A cysteine on a helix sat in the middle of the site that this antibody Fv was modelled against, flanked by glutamates and close to a patch of hydrophobic side chains. The target was the ribonuclease VapC from Nitrospirota. All the structures and binding effects here came from computation, and none from measurement.

The target sequence: MPDYLLDTTIIIDHLRDKSGVPELLERFCSEGGLLCCTPVNIVEVYAGMRDKEKAATDEFLNSLEYYDISREIAGLAGELKRKYSKKGVTLSTPDVLIAATAIKKHLTLVTNNPKHFPIEGLMIYSYER

The starting Fv: VH: EVQLLESGGGLVQPGGSLRLSCAASGFTIRSLLMNWVRQAPGKGLEWVSSIIVYSGTTYYADSLKGRFTISRDNSKNTLYLQMNSLRAEDTAVYYCARLGNNRRNIWGQGTLVTVSS VL: QSVLTQPPSASGTPGQRVTISCTGTSSIFDRFSQVSWYQQLPGTAPKLLIYGNIRRASGVPNRFSGSKSGTSASLAISGLRSEDFADYYCGTWDSSGKRWVFGGGTRLEIK

A model of the two together, with the target as the first chain:
Amino acid sequence: MPDYLLDTTIIIDHLRDKSGVPELLERFCSEGGLLCCTPVNIVEVYAGMRDKEKAATDEFLNSLEYYDISREIAGLAGELKRKYSKKGVTLSTPDVLIAATAIKKHLTLVTNNPKHFPIEGLMIYSYER
Amino acid sequence: EVQLLESGGGLVQPGGSLRLSCAASGFTIRSLLMNWVRQAPGKGLEWVSSIIVYSGTTYYADSLKGRFTISRDNSKNTLYLQMNSLRAEDTAVYYCARLGNNRRNIWGQGTLVTVSS
Amino acid sequence: QSVLTQPPSASGTPGQRVTISCTGTSSIFDRFSQVSWYQQLPGTAPKLLIYGNIRRASGVPNRFSGSKSGTSASLAISGLRSEDFADYYCGTWDSSGKRWVFGGGTRLEIK
């Protein structure tokens, strides 16, 4: 089992104690897995949090391994977006940045929306609610 | 540099108590499963306890139930092991470590606990 | 008593290849289990060699490799050197037992 990049919805579900996500992340950690995030996850979580959630959100996000989006990651994300657009699949910029980070850093993306990531070379842990 | 540094070992009589500390530097322990592992003289590695630092969830070896308590202080980036009702068989070097899926060696150098009268 | 079985000793000569086995039960070594290998030089703390069954830790030479198949894992050391004299331990998280488990260790002698 590799290190895990958490999709934003997984982070939110953890913070809100939903869908068994806290138990899933506990299992990943107990098996030695590192829980990771990107600037995209940081932006989306803070943008969507409730005021009362700030302290818990700060604590959890500060506990994650943070990966910057390098020029190389941004370049790959742009290439992925272009490649899949030519196949008639529109991938959002947040999603391709997350996917490119996972590919470049050899992370497994944890998501409950695997169809947002129909990307070759991306390792996915699909979590069903 | 990434470092774990244990402290608090020493000589203690049977039935006594000690608290071990493990200070982390160069990385944060907040998201990690952190561990205490011990090694009796001339023996192999024996897992003692784990904590998932961000949630506080704890695990203990069956042989140690009720005598040892793992804890942490996130503001100090420090892990603790409270050891009570110590016995001669608890004599060991105690390591703090991150185990499992990681890229780096994250073991402290250990602290010796000796339990004898 | 170790739930992971390792041979207590192994030996080789410089330049040779040696393998050290680590065997568990199907409940300890399921298909999702992750095996780590640790080197302990005399008088020192353990050092991570292999994690995630096959991945080398930072700074570990390519001559160290890991594998896992079924209920068995192996550490291979090629191009043996005198500095490889150490104890070697396998370890894994037992998800059913909620515990870390280690093998009993293998003392590698270089002749």
């Amino acid at each position: 089992m590799p290190d895990y990049l958490l999709d934003t919805t997984i982070i939110i579900d953890h913070l809100r104690d939903k869908s068994g996500v806290p138990e899933l992340l506990e299992r990943f950690c107990s098996e030695g897995g590192l829980l990771c995030c990107t600037p995209v996850n940081i932006v989306e979580v803070y943008a969507g949090m409730r005021d009362k959630e700030k302290a818990a959100t700060d604590e959890f996000l500060n506990s994650l391994e943070y990966y910057d989006i390098s020029r190389e990651i941004a370049g790959l994300a742009g290439e992925l977006k272009r490649k899949y657009s030519k196949k008639g699949v529109t991938l959002s910029t947040p999603d391709v940045l997350i996917a490119a980070t996972a590919i470049k850093k050899h992370l497994t993306l944890v998501t409950n929306n695997p169809k947002h990531f129909p990307i070759e070379g991306l390792m996915i842990y699909s979590y069903e609610r | 540099e990434v470092q774990l540094l244990e402290s608090g070992g020493g000589l203690v009589q049977p039935g006594g108590s000690l608290r071990l500390s493990c200070a982390a530097s160069g990385f944060t322990i907040r998201s990690l499963l952190m561990n205490w592992v011990r090694q009796a003289p001339g023996k192999g590695l024996e897992w003692v306890s784990s904590i998932i630092v961000y949630s506080g969830t704890t695990y203990y070896a069956d042989s140690l139930k009720g005598r040892f308590t793992i804890s942490r202080d996130n503001s100090k980036n420090t892990l603790y092991l409270q050891m009570n009702s110590l016995r001669a068989e608890d004599t060991a070097v105690y390591y703090c470590a991150r185990l499992g899926n990681n890229r780096r060696n994250i073991w402290g150098q250990g602290t010796l606990v000796t339990v004898s009268s | 008593q170790s739930v992971l079985t390792q041979p207590p000793s192994a030996s080789g000569t410089p330049g040779q290849r040696v393998t050290i086995s680590c065997t568990g039960t199907s409940s300890i070594f399921d298909r999702f289990s992750q095996v780590s290998w640790y080197q302990q030089l005399p008088g020192t703390a353990p050092k991570l060699l292999i994690y995630g069954n096959i991945r080398r830790a930072s700074g570990v030479p390519n001559r160290f490799s890991g594998s896992k198949s079924g209920t068995s894992a192996s550490l291979a050391i090629s191009g043996l050197r005198s500095e490889d004299f150490a104890d070697y331990y396998c370890g894994t998280w037992d998800s059913s037992g909620k515990r870390w488990v280690f093998g009993g260790g293998t003392r590698l002698e270089i002749k």

Residues are numbered sequentially along each chain, without an antibody numbering scheme, and binder residues are marked VH or VL. In the starting model, VH L33, I52 and Y54 gathered around that cysteine, target C29. VH T57 and Y59 hydrogen bonded to target E26, while VH N101 and VL Q34 met the target's N-terminal end.

The first mutant was VH L33A, in CDR-H1, and with it the predicted hold on the target tightened greatly. The leucine had rested against target C29 and S30. The alanine kept only the contact with C29, and VH N101 stopped pressing on target G32. Fewer contacts hardly explain a gain, but one reading is that leucine was too bulky for this spot and a methyl group let the helix settle more comfortably. This became the best design so far, and later mutants kept the alanine.

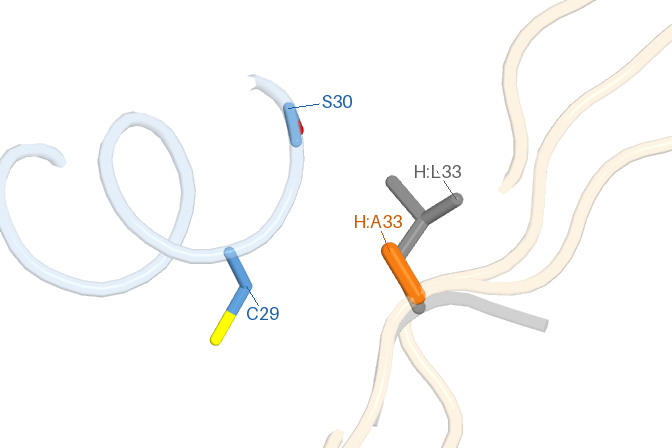
VH L33A beside target C29 and S30, with the old side chain in gray, the new one in orange and the target's residues in blue. These views use one predicted model apiece and draw its polar contacts as dashes; the discussion ignores those that don't recur across predictions.

Next came VH N101Y, in CDR-H3, and the computed verdict was a badly impaired binder. In the best design so far, the asparagine lay against target M1 and shared a backbone hydrogen bond with target E31. The tyrosine touched both residues, but its backbone bonded to M1 instead. Further away, VH A33 left target C29, and VH I52 and S55 lost their contacts with target E26. Making room for the ring seemed to have pulled the binder away from the helix.

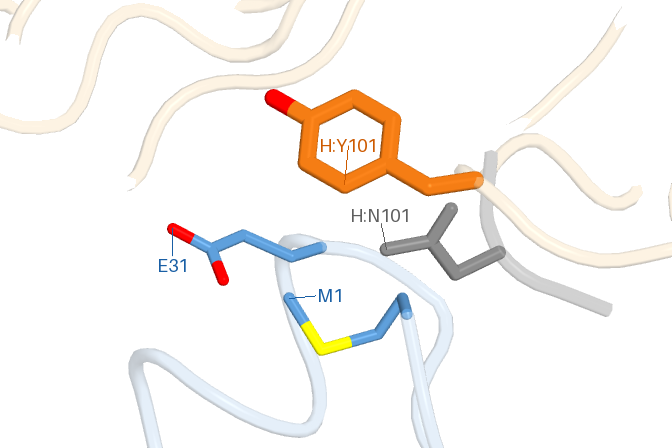
VH N101Y with target M1 and E31.

VH G100Y, one position earlier in the loop, yielded a binder predicted to grip the target far less firmly than the best design so far. The glycine had only grazed target E31, and the mutant could not be placed on the target with confidence, so its contacts are unknown. Glycine takes up little room and allows backbone bends that other residues resist, and either property could have mattered here.

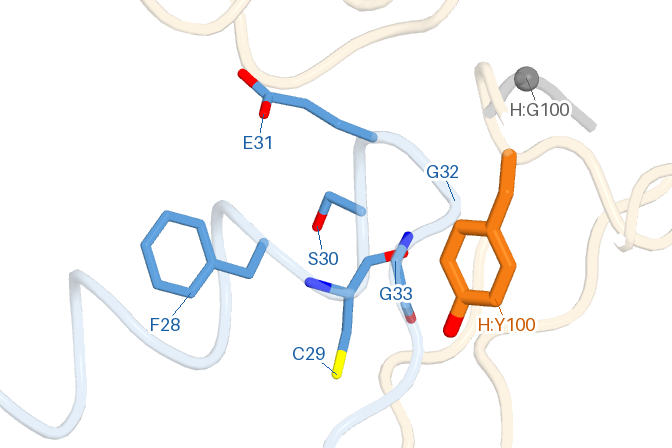
VH G100Y laid onto the earlier design's pose, with target F28 through G33.

The binder with VL Q34R, in CDR-L1, fell far below the best design so far in predicted binding. The glutamine had just brushed target M1, and the arginine made no lasting contact with the target. Methionine offers a greasy side chain and nothing to pair with a positive charge, which may have made this a poor setting for arginine.

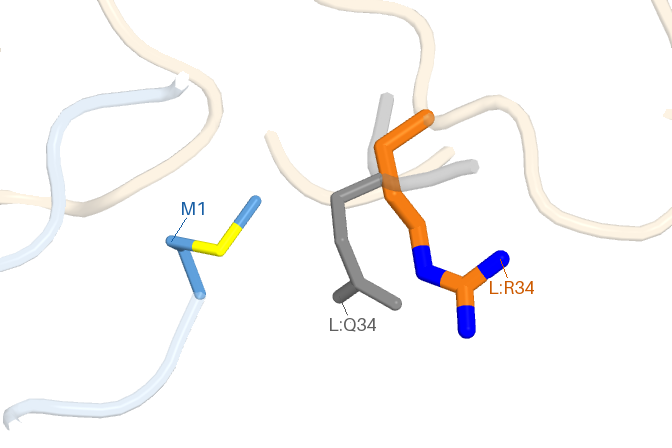
VL Q34R near target M1.

Carrying VH N101K, the binder plainly underperformed the best design so far in the predictions. Locally the substitution looked attractive, since the lysine lay against target M1 and E31 and formed a salt bridge with the glutamate. But the backbone hydrogen bond to E31 was gone, and VH A33 again lost target C29. Tyrosine and lysine had now both cost that same contact, suggesting that a larger side chain here disturbed the fit around the cysteine, whatever it gained nearby.

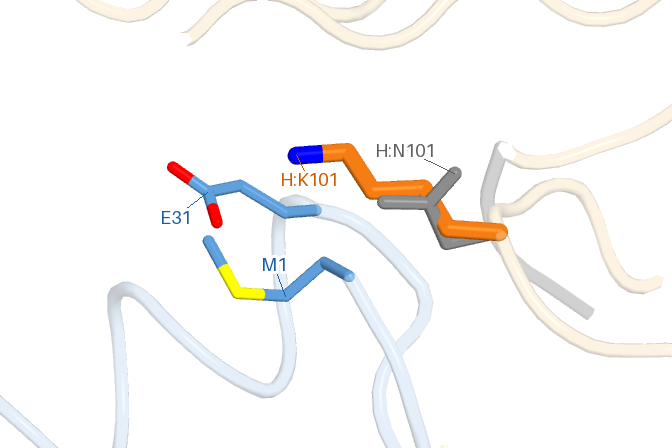
VH N101K with target M1 and E31.

With VH L99N, also in CDR-H3, the modelled hold on the target loosened sharply. The leucine had made only glancing contact with target E31 and G32, and the asparagine skimmed target L34 instead. The larger changes were elsewhere: VH A33 parted from target C29, VH R98 lost its hydrogen bond to the backbone of target G32, and VH N101 lost its backbone bond with target E31. The leucine may have supported the shape of the loop in a way that a polar residue of similar size could not.

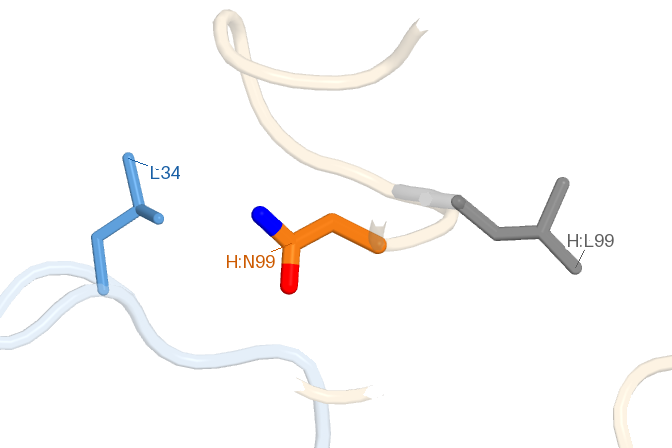
VH L99N near target L34, with the old binder laid onto the new pose.

For VL Q34F, the computed verdict was a clearly improved binder. Where glutamine had scarcely reached target M1, phenylalanine packed against both M1 and P2. A flat aromatic ring is a natural partner for methionine and proline, which probably contributed to the gain. VH N101 also rearranged, giving up its backbone bond with target E31 to hydrogen bond with target D3 and the backbone of G32, and to nestle against that glycine. The best design so far now carried VH L33A and VL Q34F, and both went forward.

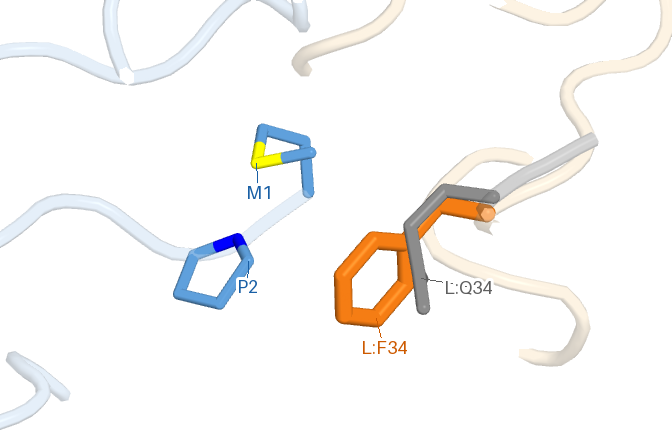
VL Q34F with target M1 and P2.

VH N101Y, tried again on this new background, gave a binder expected to grip much less firmly than the best design so far. This time it replaced an asparagine that was bonded to target D3 and tucked against G32, and no reliable pose emerged for the mutant. A short amide can hydrogen bond while sitting close to a backbone, which neither tyrosine nor lysine seemed able to imitate here.

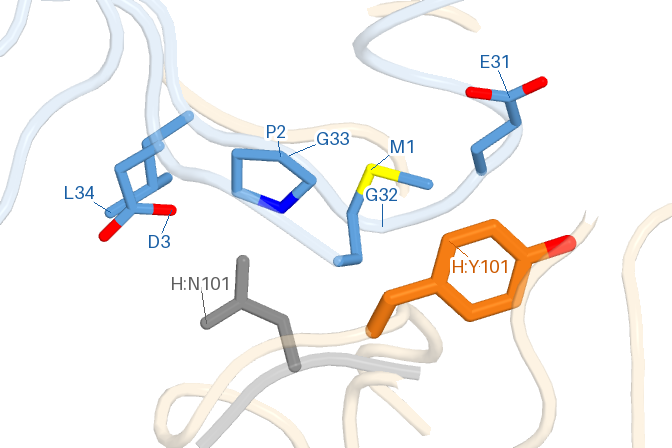
VH N101Y laid onto the earlier design's pose, with target M1 through D3 and E31 through L34.

The binder with VH Y54V, in CDR-H2, trailed the best design so far by a wide predicted margin. The tyrosine had lain on the hydrophobic patch of target C29, L35 and F60. Valine touched all of these and target L25 too, while VH R30 gained a hydrogen bond to the backbone of target N62 and VH Y59 gained one to target E26. However, VH N101 lost its hold on target D3 and G32. Perhaps the shorter side chain reached the patch only by shifting the binder, at the expense of CDR-H3.

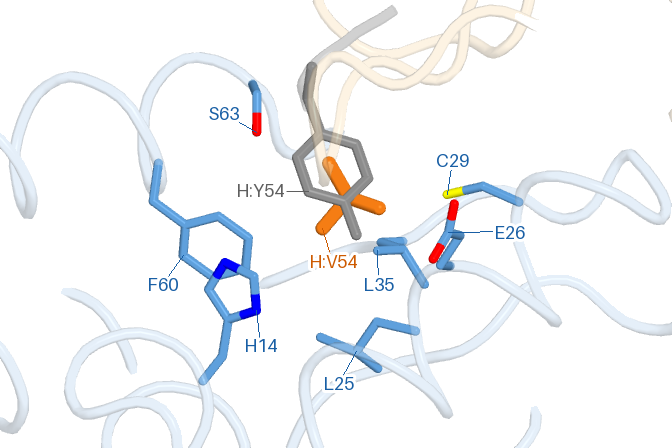
VH Y54V among target H14, L25, E26, C29, L35, F60 and S63.

Carrying VH R30K, in CDR-H1, the binder roughly matched the best design so far in computed binding. The arginine had lightly touched target N62 and S63. The lysine settled against S63, and VL Y51 picked up a contact with target M1. Swapping one long, positive side chain for another at the rim apparently mattered little, and the arginine stayed.

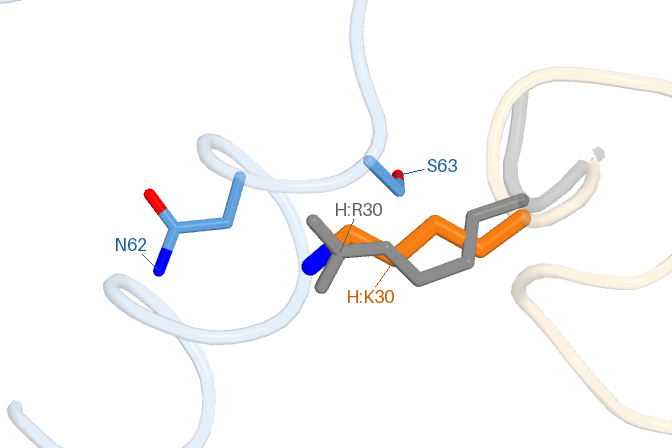
VH R30K with target N62 and S63.

With VL F34M, the predicted hold became much looser. The phenylalanine had covered target M1 and P2, whereas methionine kept no steady contact. Being hydrophobic was evidently not enough. Glutamine, arginine and methionine are all flexible, and all fared worse here than phenylalanine, which pointed to the broad, rigid ring as the useful feature.

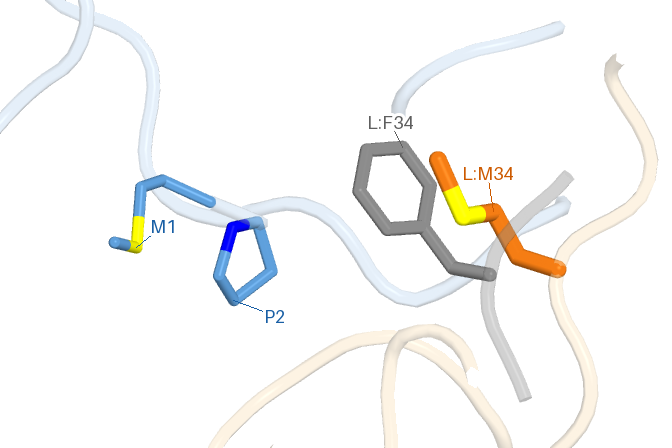
VL F34M with target M1 and P2.

The computed verdict on VH S31D, in CDR-H1, was a severely impaired binder. The serine had sat at the fringe of target L34, S63, L64 and E65. The aspartate held on to none of them, although VH Y54 gained a contact with target H14. Repulsion from E65 is a plausible cause, as is the cost of bringing a charge close to the leucines.

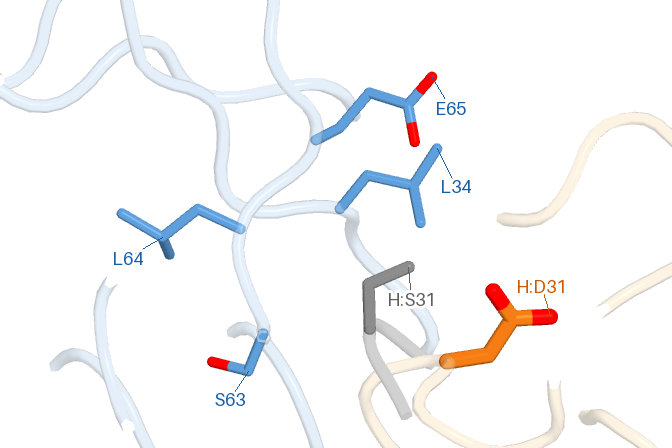
VH S31D near target L34, S63, L64 and E65.

VH R104S, in CDR-H3, produced a binder predicted to grip about as firmly as the best design so far. The arginine had formed a salt bridge with target E65, and the serine had no lasting contact with the target. Salt bridges open to water often add little, because both charges are already well solvated, and that may have applied here. With nothing gained, the arginine was kept.

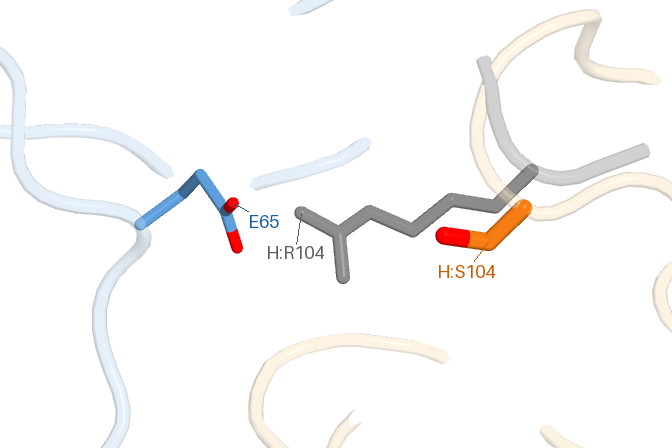
VH R104S near target E65.

The binder with VL S95R, in CDR-L3, came out about level with the best design so far in predicted binding. The serine had been just within reach of target R27 and E31. The arginine formed a salt bridge with E31 but also lay against the like charge of R27, and VH R30 gained a hydrogen bond to the backbone of target N62. Attraction and repulsion may have cancelled, and the substitution was not carried forward.

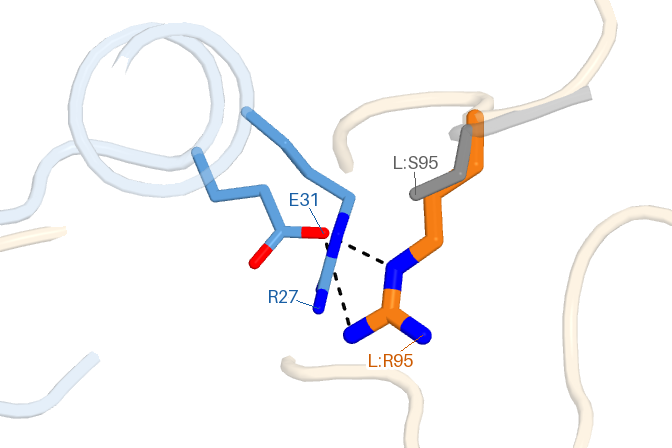
VL S95R with target R27 and E31.

Carrying VL G52S, in CDR-L2, the binder more or less equalled the best design so far in the predictions. The glycine had made only faint contact with target M1. The serine hydrogen bonded to the backbone of M1, and the backbone of VH G100 did the same. Bonds to a mobile chain end may barely repay the cost of holding it still, and the glycine remained.

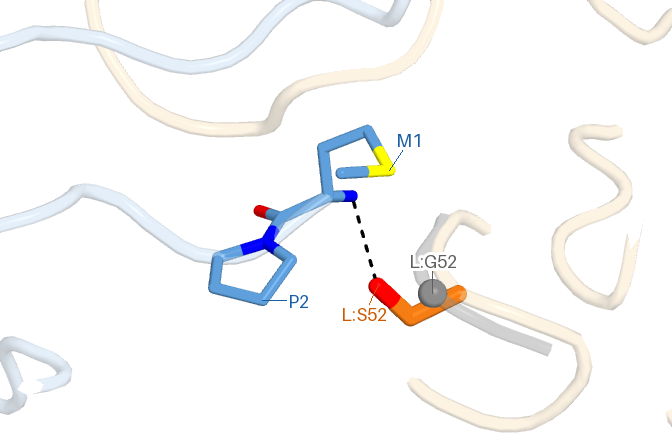
VL G52S with target M1 and P2.

The best design overall therefore differed from the start by VH L33A and VL Q34F. Its predicted binding was far better, and its interface was modelled with moderate confidence.

The final sequence: VH: EVQLLESGGGLVQPGGSLRLSCAASGFTIRSLAMNWVRQAPGKGLEWVSSIIVYSGTTYYADSLKGRFTISRDNSKNTLYLQMNSLRAEDTAVYYCARLGNNRRNIWGQGTLVTVSS VL: QSVLTQPPSASGTPGQRVTISCTGTSSIFDRFSFVSWYQQLPGTAPKLLIYGNIRRASGVPNRFSGSKSGTSASLAISGLRSEDFADYYCGTWDSSGKRWVFGGGTRLEIK

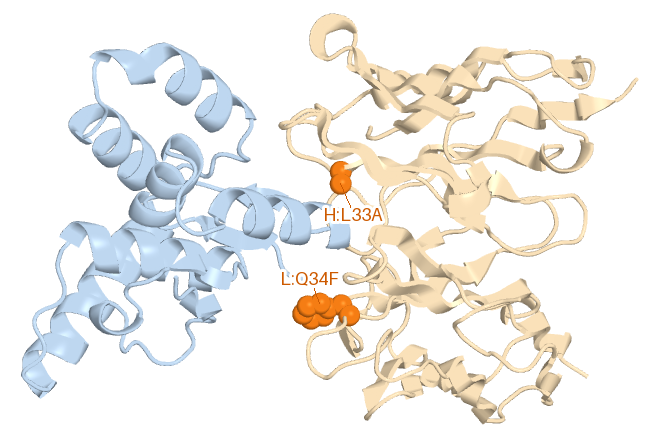
The whole final complex, with the target in pale blue, the binder in pale orange and the side chains that differ from the start as orange spheres.

The predictions favored a close fit around target C29, with a small side chain at VH 33 and the large tyrosine at VH 54 lying across target C29, L35 and F60. At the target's N-terminal end, they favored an aromatic ring at VL 34 against target M1 and P2, and a compact asparagine at VH 101 bonding to target D3 and G32. Other contacts in the final model were never tested by substitution: VH S55 and T57 bonded to target E26, VH R98 to the backbone of target G32, and VH R103 to target D3 and Y67, while VL W93 and W100 lay along target S30 and E31.

The things to avoid, by the same predictions, were bulk at VH 100 or 101, a polar replacement for VH L99, a small one for VH Y54, a flexible chain at VL 34 and a negative charge at VH 31. VH 30, VH 104, VL 52 and VL 95 tolerated the substitutions tried, but the new salt bridges and hydrogen bonds made there brought no clear predicted gain. On this target, the models rewarded side chains of the right size and shape more than extra polar contacts.